# Reading a nanobody interface on a DUF6265 protein

The target is a DUF6265 domain-containing protein from Sphingomonadales. Its site is a stretch of beta strands and neighboring loops, where aromatic and other hydrophobic side chains lie among charged ones.

Target sequence: MKFAAALPLALLFPLPLAAQEAPALPDWLAGCWEASDGERWVEECWTVPRAGIMLGSGRSGDGERLLGWETMRIALDEPNGDGPNVRMAFLAAPMGATPTLFAWSPGDSEGVTFINTANEYPQRIRYWREGRELMAEISLVDGSNPMRWTYRRMDD

Starting nanobody: QGQLVESGGGLVQPGGSLRLSCADAGDPSLNYVYAWYRQAPGKERELVARIFGDVPEKYADFVKGRFTISRDNAKSTLYLQMNSLKPEDTAMYYCARSLIIGTSDSPNPYWGQGTRVTVSA

Structure prediction before any mutation:
């Protein structure tokens, strides 16, 4: 006669889903970056994160002629009108205009993505690194109509 | 920096068609917005259409459905196909190239010299 010892089946409860992704300021964006083609150039500079904010600037030109500029920030816990604060926001103010807010969107494991579907264009801003390069892209929210920059660090 | 050179303007009857061209020495390594503008006598210059690379982005309300902007990147040439022309379309037509800066295009476009379109009976 074979005695089968019944091993107690431990109930395995599924682990809770991982805590919701929390935004972190993209410190890998810090520094000054340039894309150029002959005499035409586009540059973008960012401060290191401090006190929940990164400050940024962009400018472009053709040789000595300035073609335009922009101020920017990435900030945690940013006010957004009458609604709740945005957990992380990208704000763009081209030529000193009233800033446009793009809200951080989770799920970008290789970079950082910001969304504003109320804006005509862009609706989506993405930054990521490829080796020594900084990649920047703007598009519609579904990624269509993309415009991309391949930046190199200016002071490397 | 190369000039933008428009062509294809002329005299056409109401309901007719024209195709404007704008040659640019084009440099694909930066991001540009291309556009057509027009200016009728005594009026302000106004946007007709905009294109990102070879993907149309915007048409002015008055030209929707009649005009088509396109770009042939291989030839570095911007086009405006204008159909069902009206007397109100009589203007000088300009192409423009604007470097994209972050989330916006330059307020300082590079302008062509223009091509005249006259629509008259």
């Amino acid at each position: 006669m074979k005695f089968a010892a019944a091993l107690p089946l431990a109930l395995l409860f599924p682990l809770p889903l991982a805590a919701q992704e929390a935004p972190a300021l993209p410190d890998w964006l810090a520094g000054c970056w340039e894309a150029s083609d002959g005499e035409r150039w586009v540059e973008e500079c960012w401060t290191v994160p401090r006190a929940g904010i990164m400050l940024g600037s962009g400018r472009s030109g053709d040789g000595e002629r300035l073609l335009g500029w922009e101020t920017m920030r990435i900030a945690l816990d940013e006010p957004n009108g009458d609604g709740p604060n945005v957990r992380m926001a990208f704000l763009a103010a081209p030529m000193g205009a009233t800033p446009t807010l793009f809200a951080w969107s989770p799920g970008d494991s290789e970079g950082v993505t910001f969304i504003n579907t109320a804006n005509e264009y862009p609706q989506r801003i993405r930054y990521w690194r490829e080796g020594r390069e900084l990649m920047a892209e703007i598009s519609l929210v579904d990624g269509s109509n993309p415009m991309r920059w391949t930046y190199r660090r200016m002071d490397d | 920096q190369g000039q933008l050179v428009e062509s294809g303007g002329g005299l056409v009857q109401p309901g007719g068609s024209l195709r404007l061209s704008c040659a640019d020495a084009g440099d694909p390594s930066l991001n540009y917005v291309y556009a057509w503008y027009r200016q009728a006598p005594g009026k302000e210059r106004e946007l007709v259409a905009r294109i990102f690379g070879d993907v149309p982005e915007k048409y002015a309300d008055f030209v929707k459905g009649r005009f088509t902007i396109s770009r042939d990147n291989a030839k570095s040439t911007l086009y405006l196909q204008m159909n069902s022309l009206k007397p109100e379309d009589t203007a000088m037509y300009y192409c423009a190239r604007s470097l994209i800066i972050g989330t916006s295009d330059s307020p300082n476009p590079y302008w062509g010299q223009g091509t005249r379109v006259t629509v008259s009976a």

Every structure and outcome here is computed by comparing predicted interfaces, and none is measured. Numbering runs sequentially along each chain. Mutations always belong to the nanobody, and each candidate is built on and compared with the baseline, the best design so far.

## The CDR loops and the target's strands

What follows from D27E, F52Y and I100T? In CDR1, D27 lies against the like-charged target D37. F52 in CDR2 touches target Y121 and M147, and I100 in CDR3 touches target M147 and W149.

Result: Predicted binding is far weaker. No reliable pose emerges, so contacts cannot show which mutation is responsible.

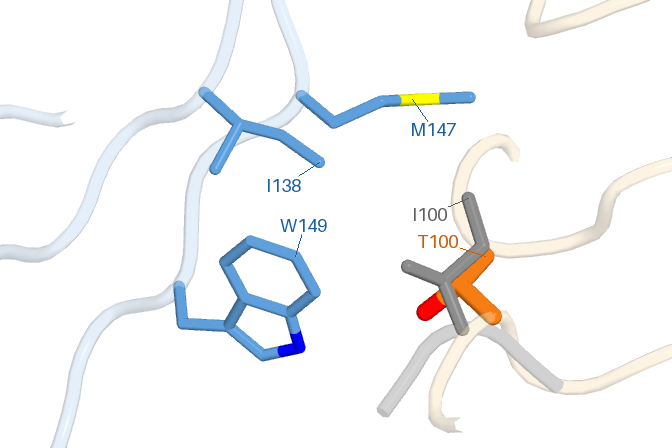
I100T is overlaid on the baseline pose, with the old side chain gray, the new one orange, and target I138, M147 and W149 blue. Dashes in these pictures mark polar contacts in a single prediction; some don't hold up in repeat predictions, and the text doesn't count them.

How does a candidate with L30Q, I101H and S106M fare? L30 rests on target A35 through D37 and R40, I101 meets target R59, S60 and G68, and S106 hydrogen-bonds to the backbone of target L67.

Result: It underperforms badly in silico and cannot be placed with confidence. Making two hydrophobic contact residues more polar may contribute.

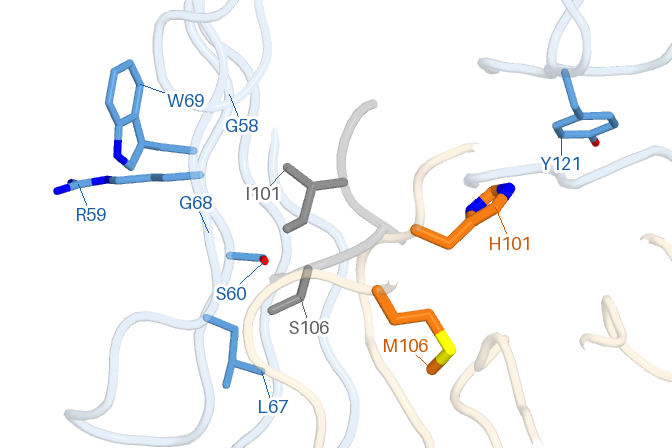
I101H and S106M are overlaid on the baseline pose near target S60, L67 and G68.

What do G53N, E57L and N108R do? In CDR2, G53 grazes target M147 and E57 sits near target E120, while N108 in CDR3 bonds to the backbone of target L67.

Result: Predicted affinity increases, and all three enter the baseline. In a shifted pose, N53 hydrogen-bonds to target N145, L57 meets target Y121, and R108 meets target M95. Nanobody R50 gains a salt bridge to target E120, so removing a repelling acid nearby plausibly helps.

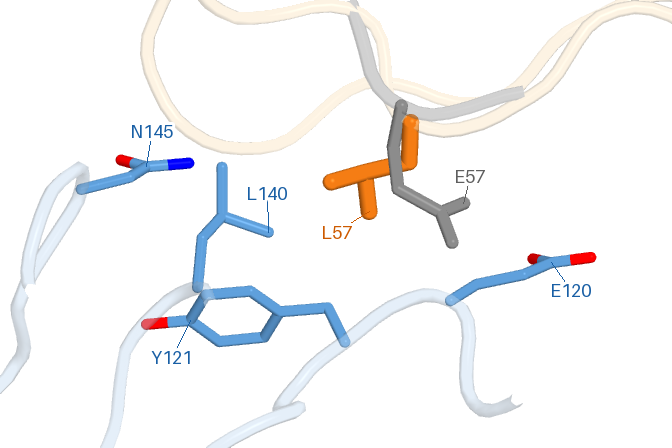
E57L appears beside target E120 and Y121, with the old binder laid onto the new pose.

## CDR3 and the target's loops

What happens with G102Y and P107Y, both in CDR3? G102 only brushes target E70, I138 and W149, while P107 sits against target P94, M95 and A97.

Result: The pair is predicted to impair binding severely, leaving no dependable pose. One or both added rings may be hard to accommodate.

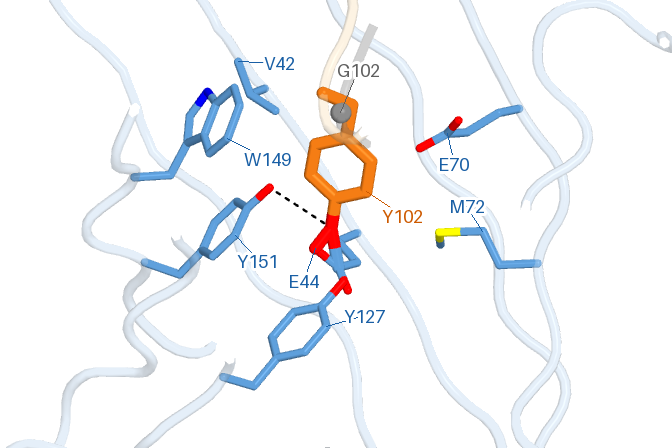
G102Y is shown among target V42, E44, E70 and Y127.

How do F52S and S104F compare with the baseline? F52 now touches target Y121 and N145, and S104 in CDR3 touches target P94.

Result: Predicted binding is weaker. F104 reaches target A92, P94 and T100, while S52 hydrogen-bonds to target N145 but leaves Y121. That lost packing, along with a lost salt bridge from nanobody K58 to target E120, may outweigh the gains.

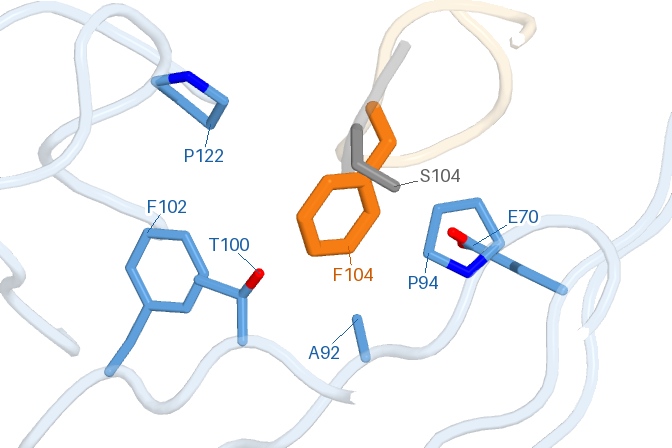
S104F is shown with target A92, P94 and T100.

What is the effect of I100Y with P107A? I100 leans on target M147, and P107 on target P94, M95 and A97.

Result: Predicted affinity decreases sharply. Y100 spreads over target Y121, I138, M147 and W149, while A107 keeps only target M95. The pose shifts, separating nanobody F52 from target Y121 and breaking the bond from N53 to target N145. More local packing may thus come at the expense of CDR2.

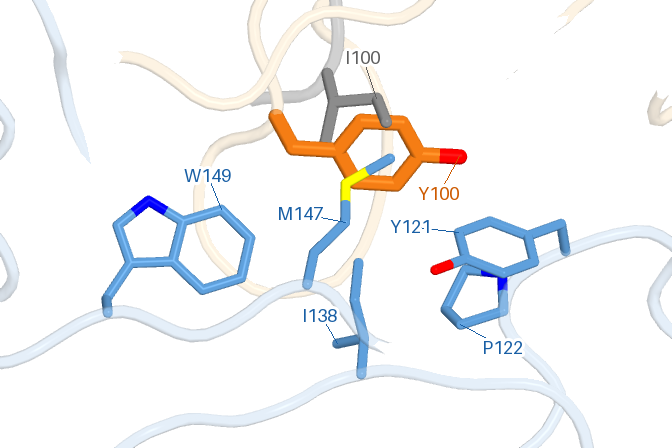
I100Y is shown among target Y121, I138, M147 and W149.

What if G102Y is paired with D105V? G102 skims target E70, I138 and W149, and D105, also in CDR3, hardly reaches target P94 and Y121.

Result: This candidate outperforms the baseline in silico and replaces it. Y102 hydrogen-bonds to target E44 and Y127 and lies against V42, M72 and Y151. V105 settles on target Y121, whose ring probably suits valine better than an acid, though neither mutation is tested alone.

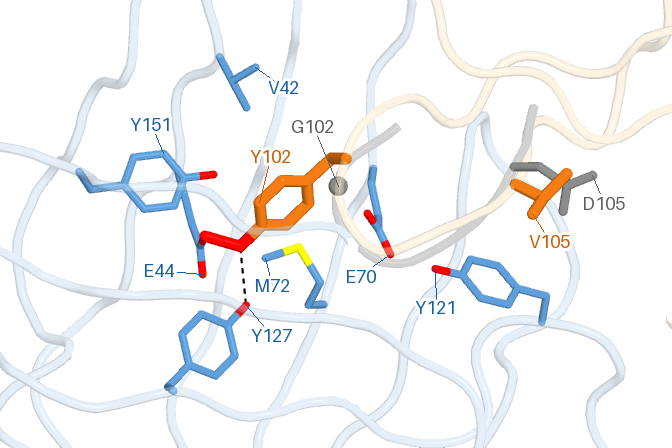
G102Y and D105V are shown with target E44, Y121 and Y127.

## CDR1 and the middle of CDR3

How do S29D and I100M perform? S29 in CDR1 hydrogen-bonds to target R40, and I100 contacts target Y121 and M147.

Result: They are predicted to weaken binding greatly. D29 forms a salt bridge with target R40 and M100 keeps the same partners, so the contacts do not explain the drop.

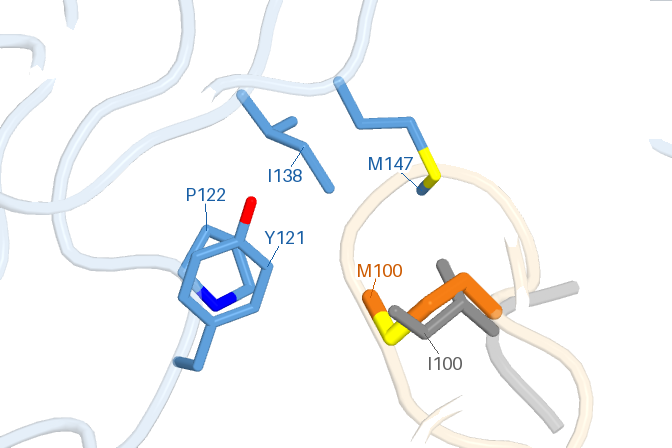
I100M is shown near target Y121, I138 and M147.

What comes of L30F and P107G? L30 touches target R40, while P107 still covers target P94, M95 and A97.

Result: Predicted binding is much weaker. F30 stays on target R40, but G107 makes no lasting contact. Every candidate replacing this proline fares poorly, suggesting that its compact, rigid ring matters, although each carries a second mutation.

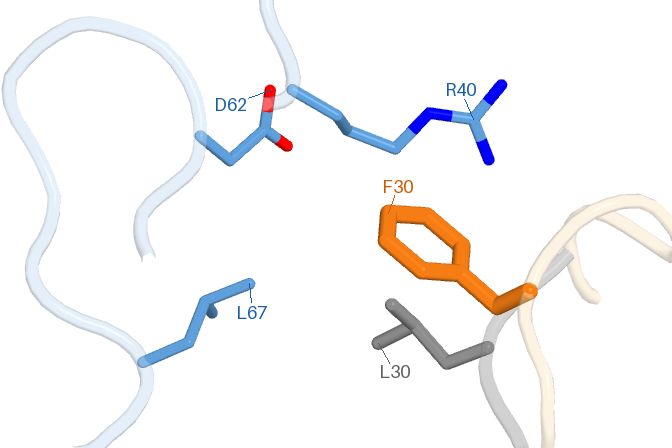
L30F is shown near target R40, D62 and L67.

What about I100M with Y102F? I100 contacts target Y121 and M147, and Y102 hydrogen-bonds to target E44 and Y127.

Result: The candidate underperforms in silico. M100 adds target I138, while F102, lacking a hydroxyl, loses both bonds and lies against target V42, E43, G58, R59 and E70. A ring here may need polar anchoring, or the methionine may be the liability.

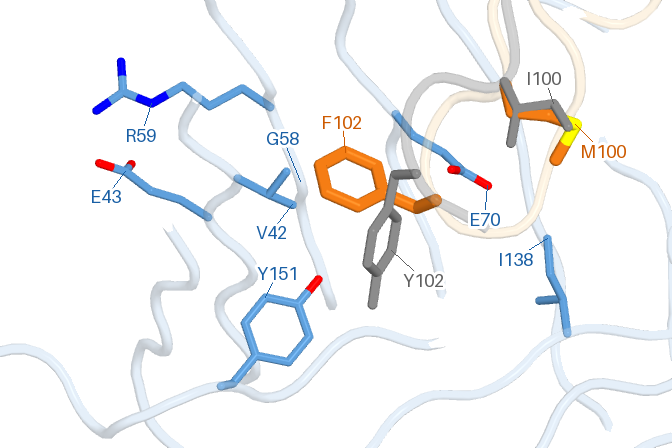
Y102F and I100M are shown with target V42, E70 and I138.

Where do L30N and Y102G lead? L30 rests on target R40, and Y102 engages target V42, E44, M72, Y127 and Y151.

Result: Predicted affinity increases greatly, and both mutations join the baseline, which retains V105. N30 only grazes target M147, and G102 lightly touches target E70, I138 and W149, while nanobody I101 gains contact with E70. The contacts do not readily explain so large a gain. Glycine may relax the loop, or position 30 may prefer a polar residue.

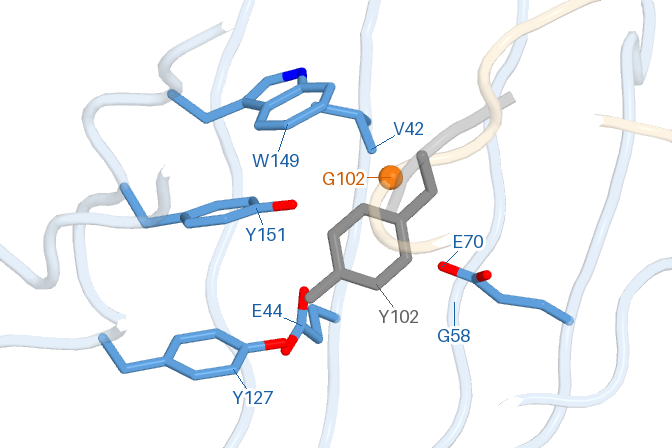
Y102G is shown among target E44, E70, Y127 and W149.

## CDR2 and the contacts around target E70

What do Y32E and I101K change? Y32 in CDR1 scarcely meets target R40, while I101 nestles among target G68, W69, E70, P94 and M95.

Result: Predicted binding is far weaker, with no trustworthy pose. Despite the nearby target E70, lysine may be a poor substitute in a largely nonpolar niche, though Y32E could also contribute.

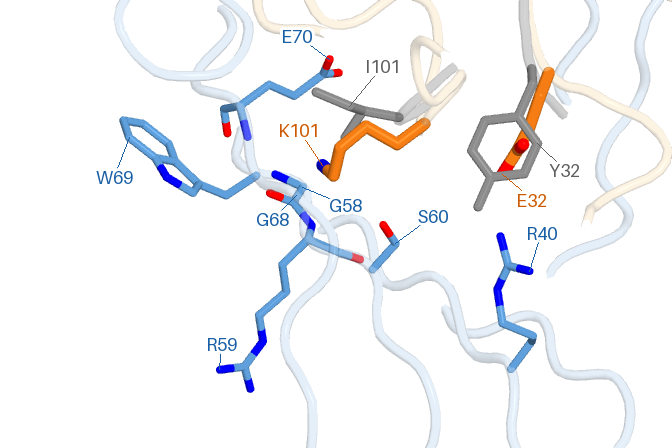
I101K and Y32E are shown with target R40, W69 and E70.

How does CDR2 respond to F52M and K58R? F52 covers target Y121, N145 and M147, with a backbone hydrogen bond to N145, and K58 touches target E120.

Result: The pair is predicted to impair binding. Both new residues keep the same neighbors, but the backbone bond disappears. Since the serine candidate also falls short, phenylalanine's broad ring may fit position 52 better than either replacement.

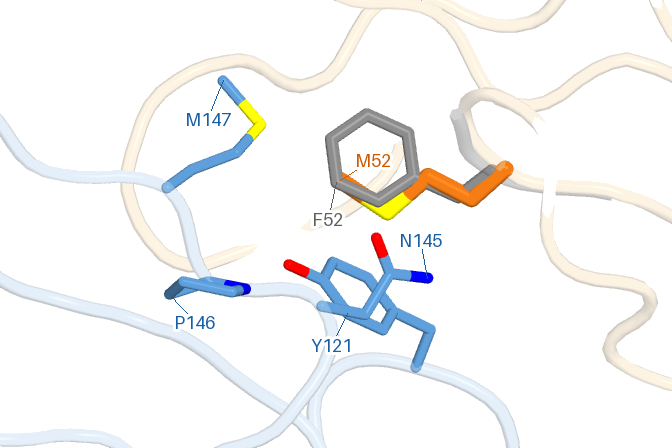
F52M is shown against target Y121, N145 and M147.

What follows from L99Y and R108W on the flanks of CDR3? L99 touches target L67, and R108 lies on target M95 and bonds to its backbone.

Result: Predicted affinity is about the same, and the baseline stays. Both residues keep their packing partners. Y99 adds a hydrogen bond to target S60 while W108 loses the one to target M95, so the effects may cancel.

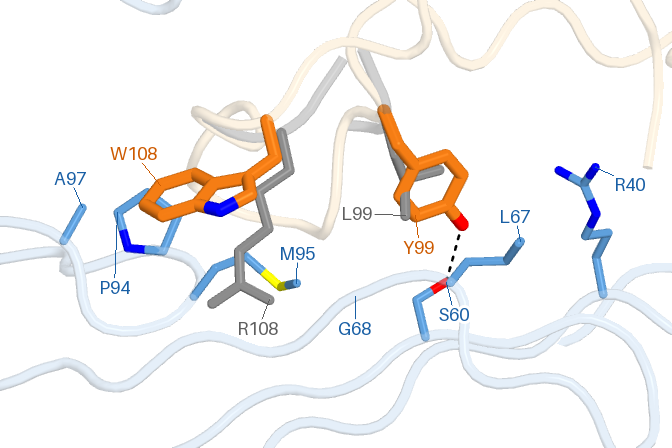
L99Y and R108W are shown with target S60, L67 and M95.

How do I101L and S104N fare? I101 spans target G68 through E70, P94 and M95, while S104 hydrogen-bonds to target E70 and touches P94.

Result: Predicted binding is essentially unchanged, and neither is kept. L101 retains only target G68 and E70, and N104 meets target A92, P94 and P122. A new backbone bond from nanobody G102 to target E70 may offset the loss of serine's bonds.

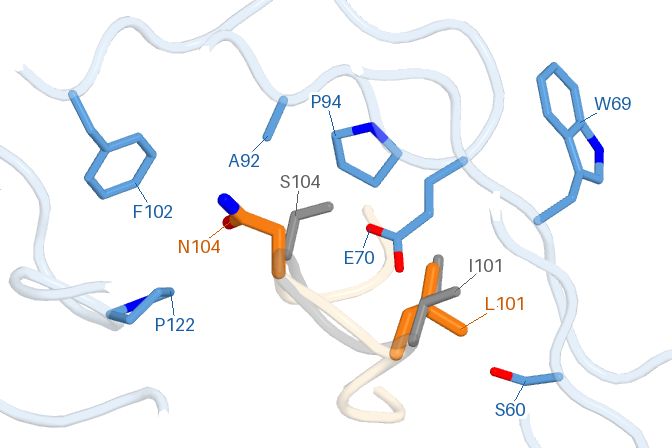
I101L and S104N are shown with target E70, A92 and P94.

## The whole interface

The best design overall carries L30N, G53N, E57L, D105V and N108R. Its interface is modelled with confidence, and its predicted binding is far stronger than the starting nanobody's.

Final sequence: QGQLVESGGGLVQPGGSLRLSCADAGDPSNNYVYAWYRQAPGKERELVARIFNDVPLKYADFVKGRFTISRDNAKSTLYLQMNSLKPEDTAMYYCARSLIIGTSVSPRPYWGQGTRVTVSA

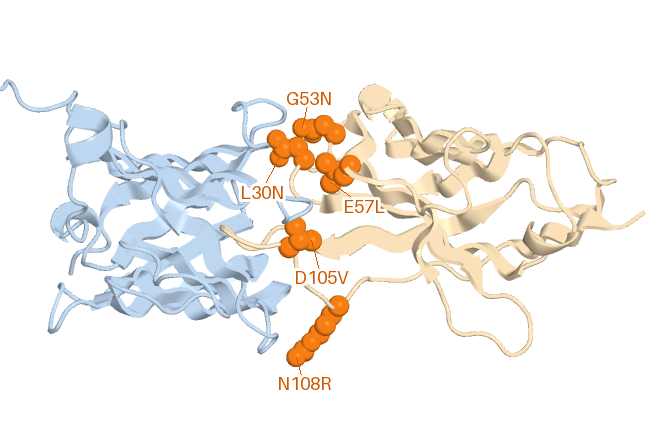
The final complex has the target in pale blue and the nanobody in pale orange, with side chains that differ from the start as orange spheres.

The predictions favor a CDR3 with hydrophobic side chains: L99 on target L67, I100 on target M147 and W149, isoleucine or leucine at 101 beside target G68, V105 on target Y121, and P107 on target P94 and M95. Between them, a small G102 precedes the polar T103 and S104, which hydrogen-bond to target E70.

In CDR2, they favor aromatic F52 and aliphatic L57 against target Y121, a hydrogen bond from N53 to target N145, and positive R50 facing target E120. In CDR1, acidic D27 pairs with target R40.

Because the mutations come in groups, what to avoid remains an inference. The predictions disfavor an acid at 57, lysine or histidine at 101, and the tested replacements of F52, I100 and P107. Extra bulk or an extra salt bridge does not guarantee stronger predicted binding.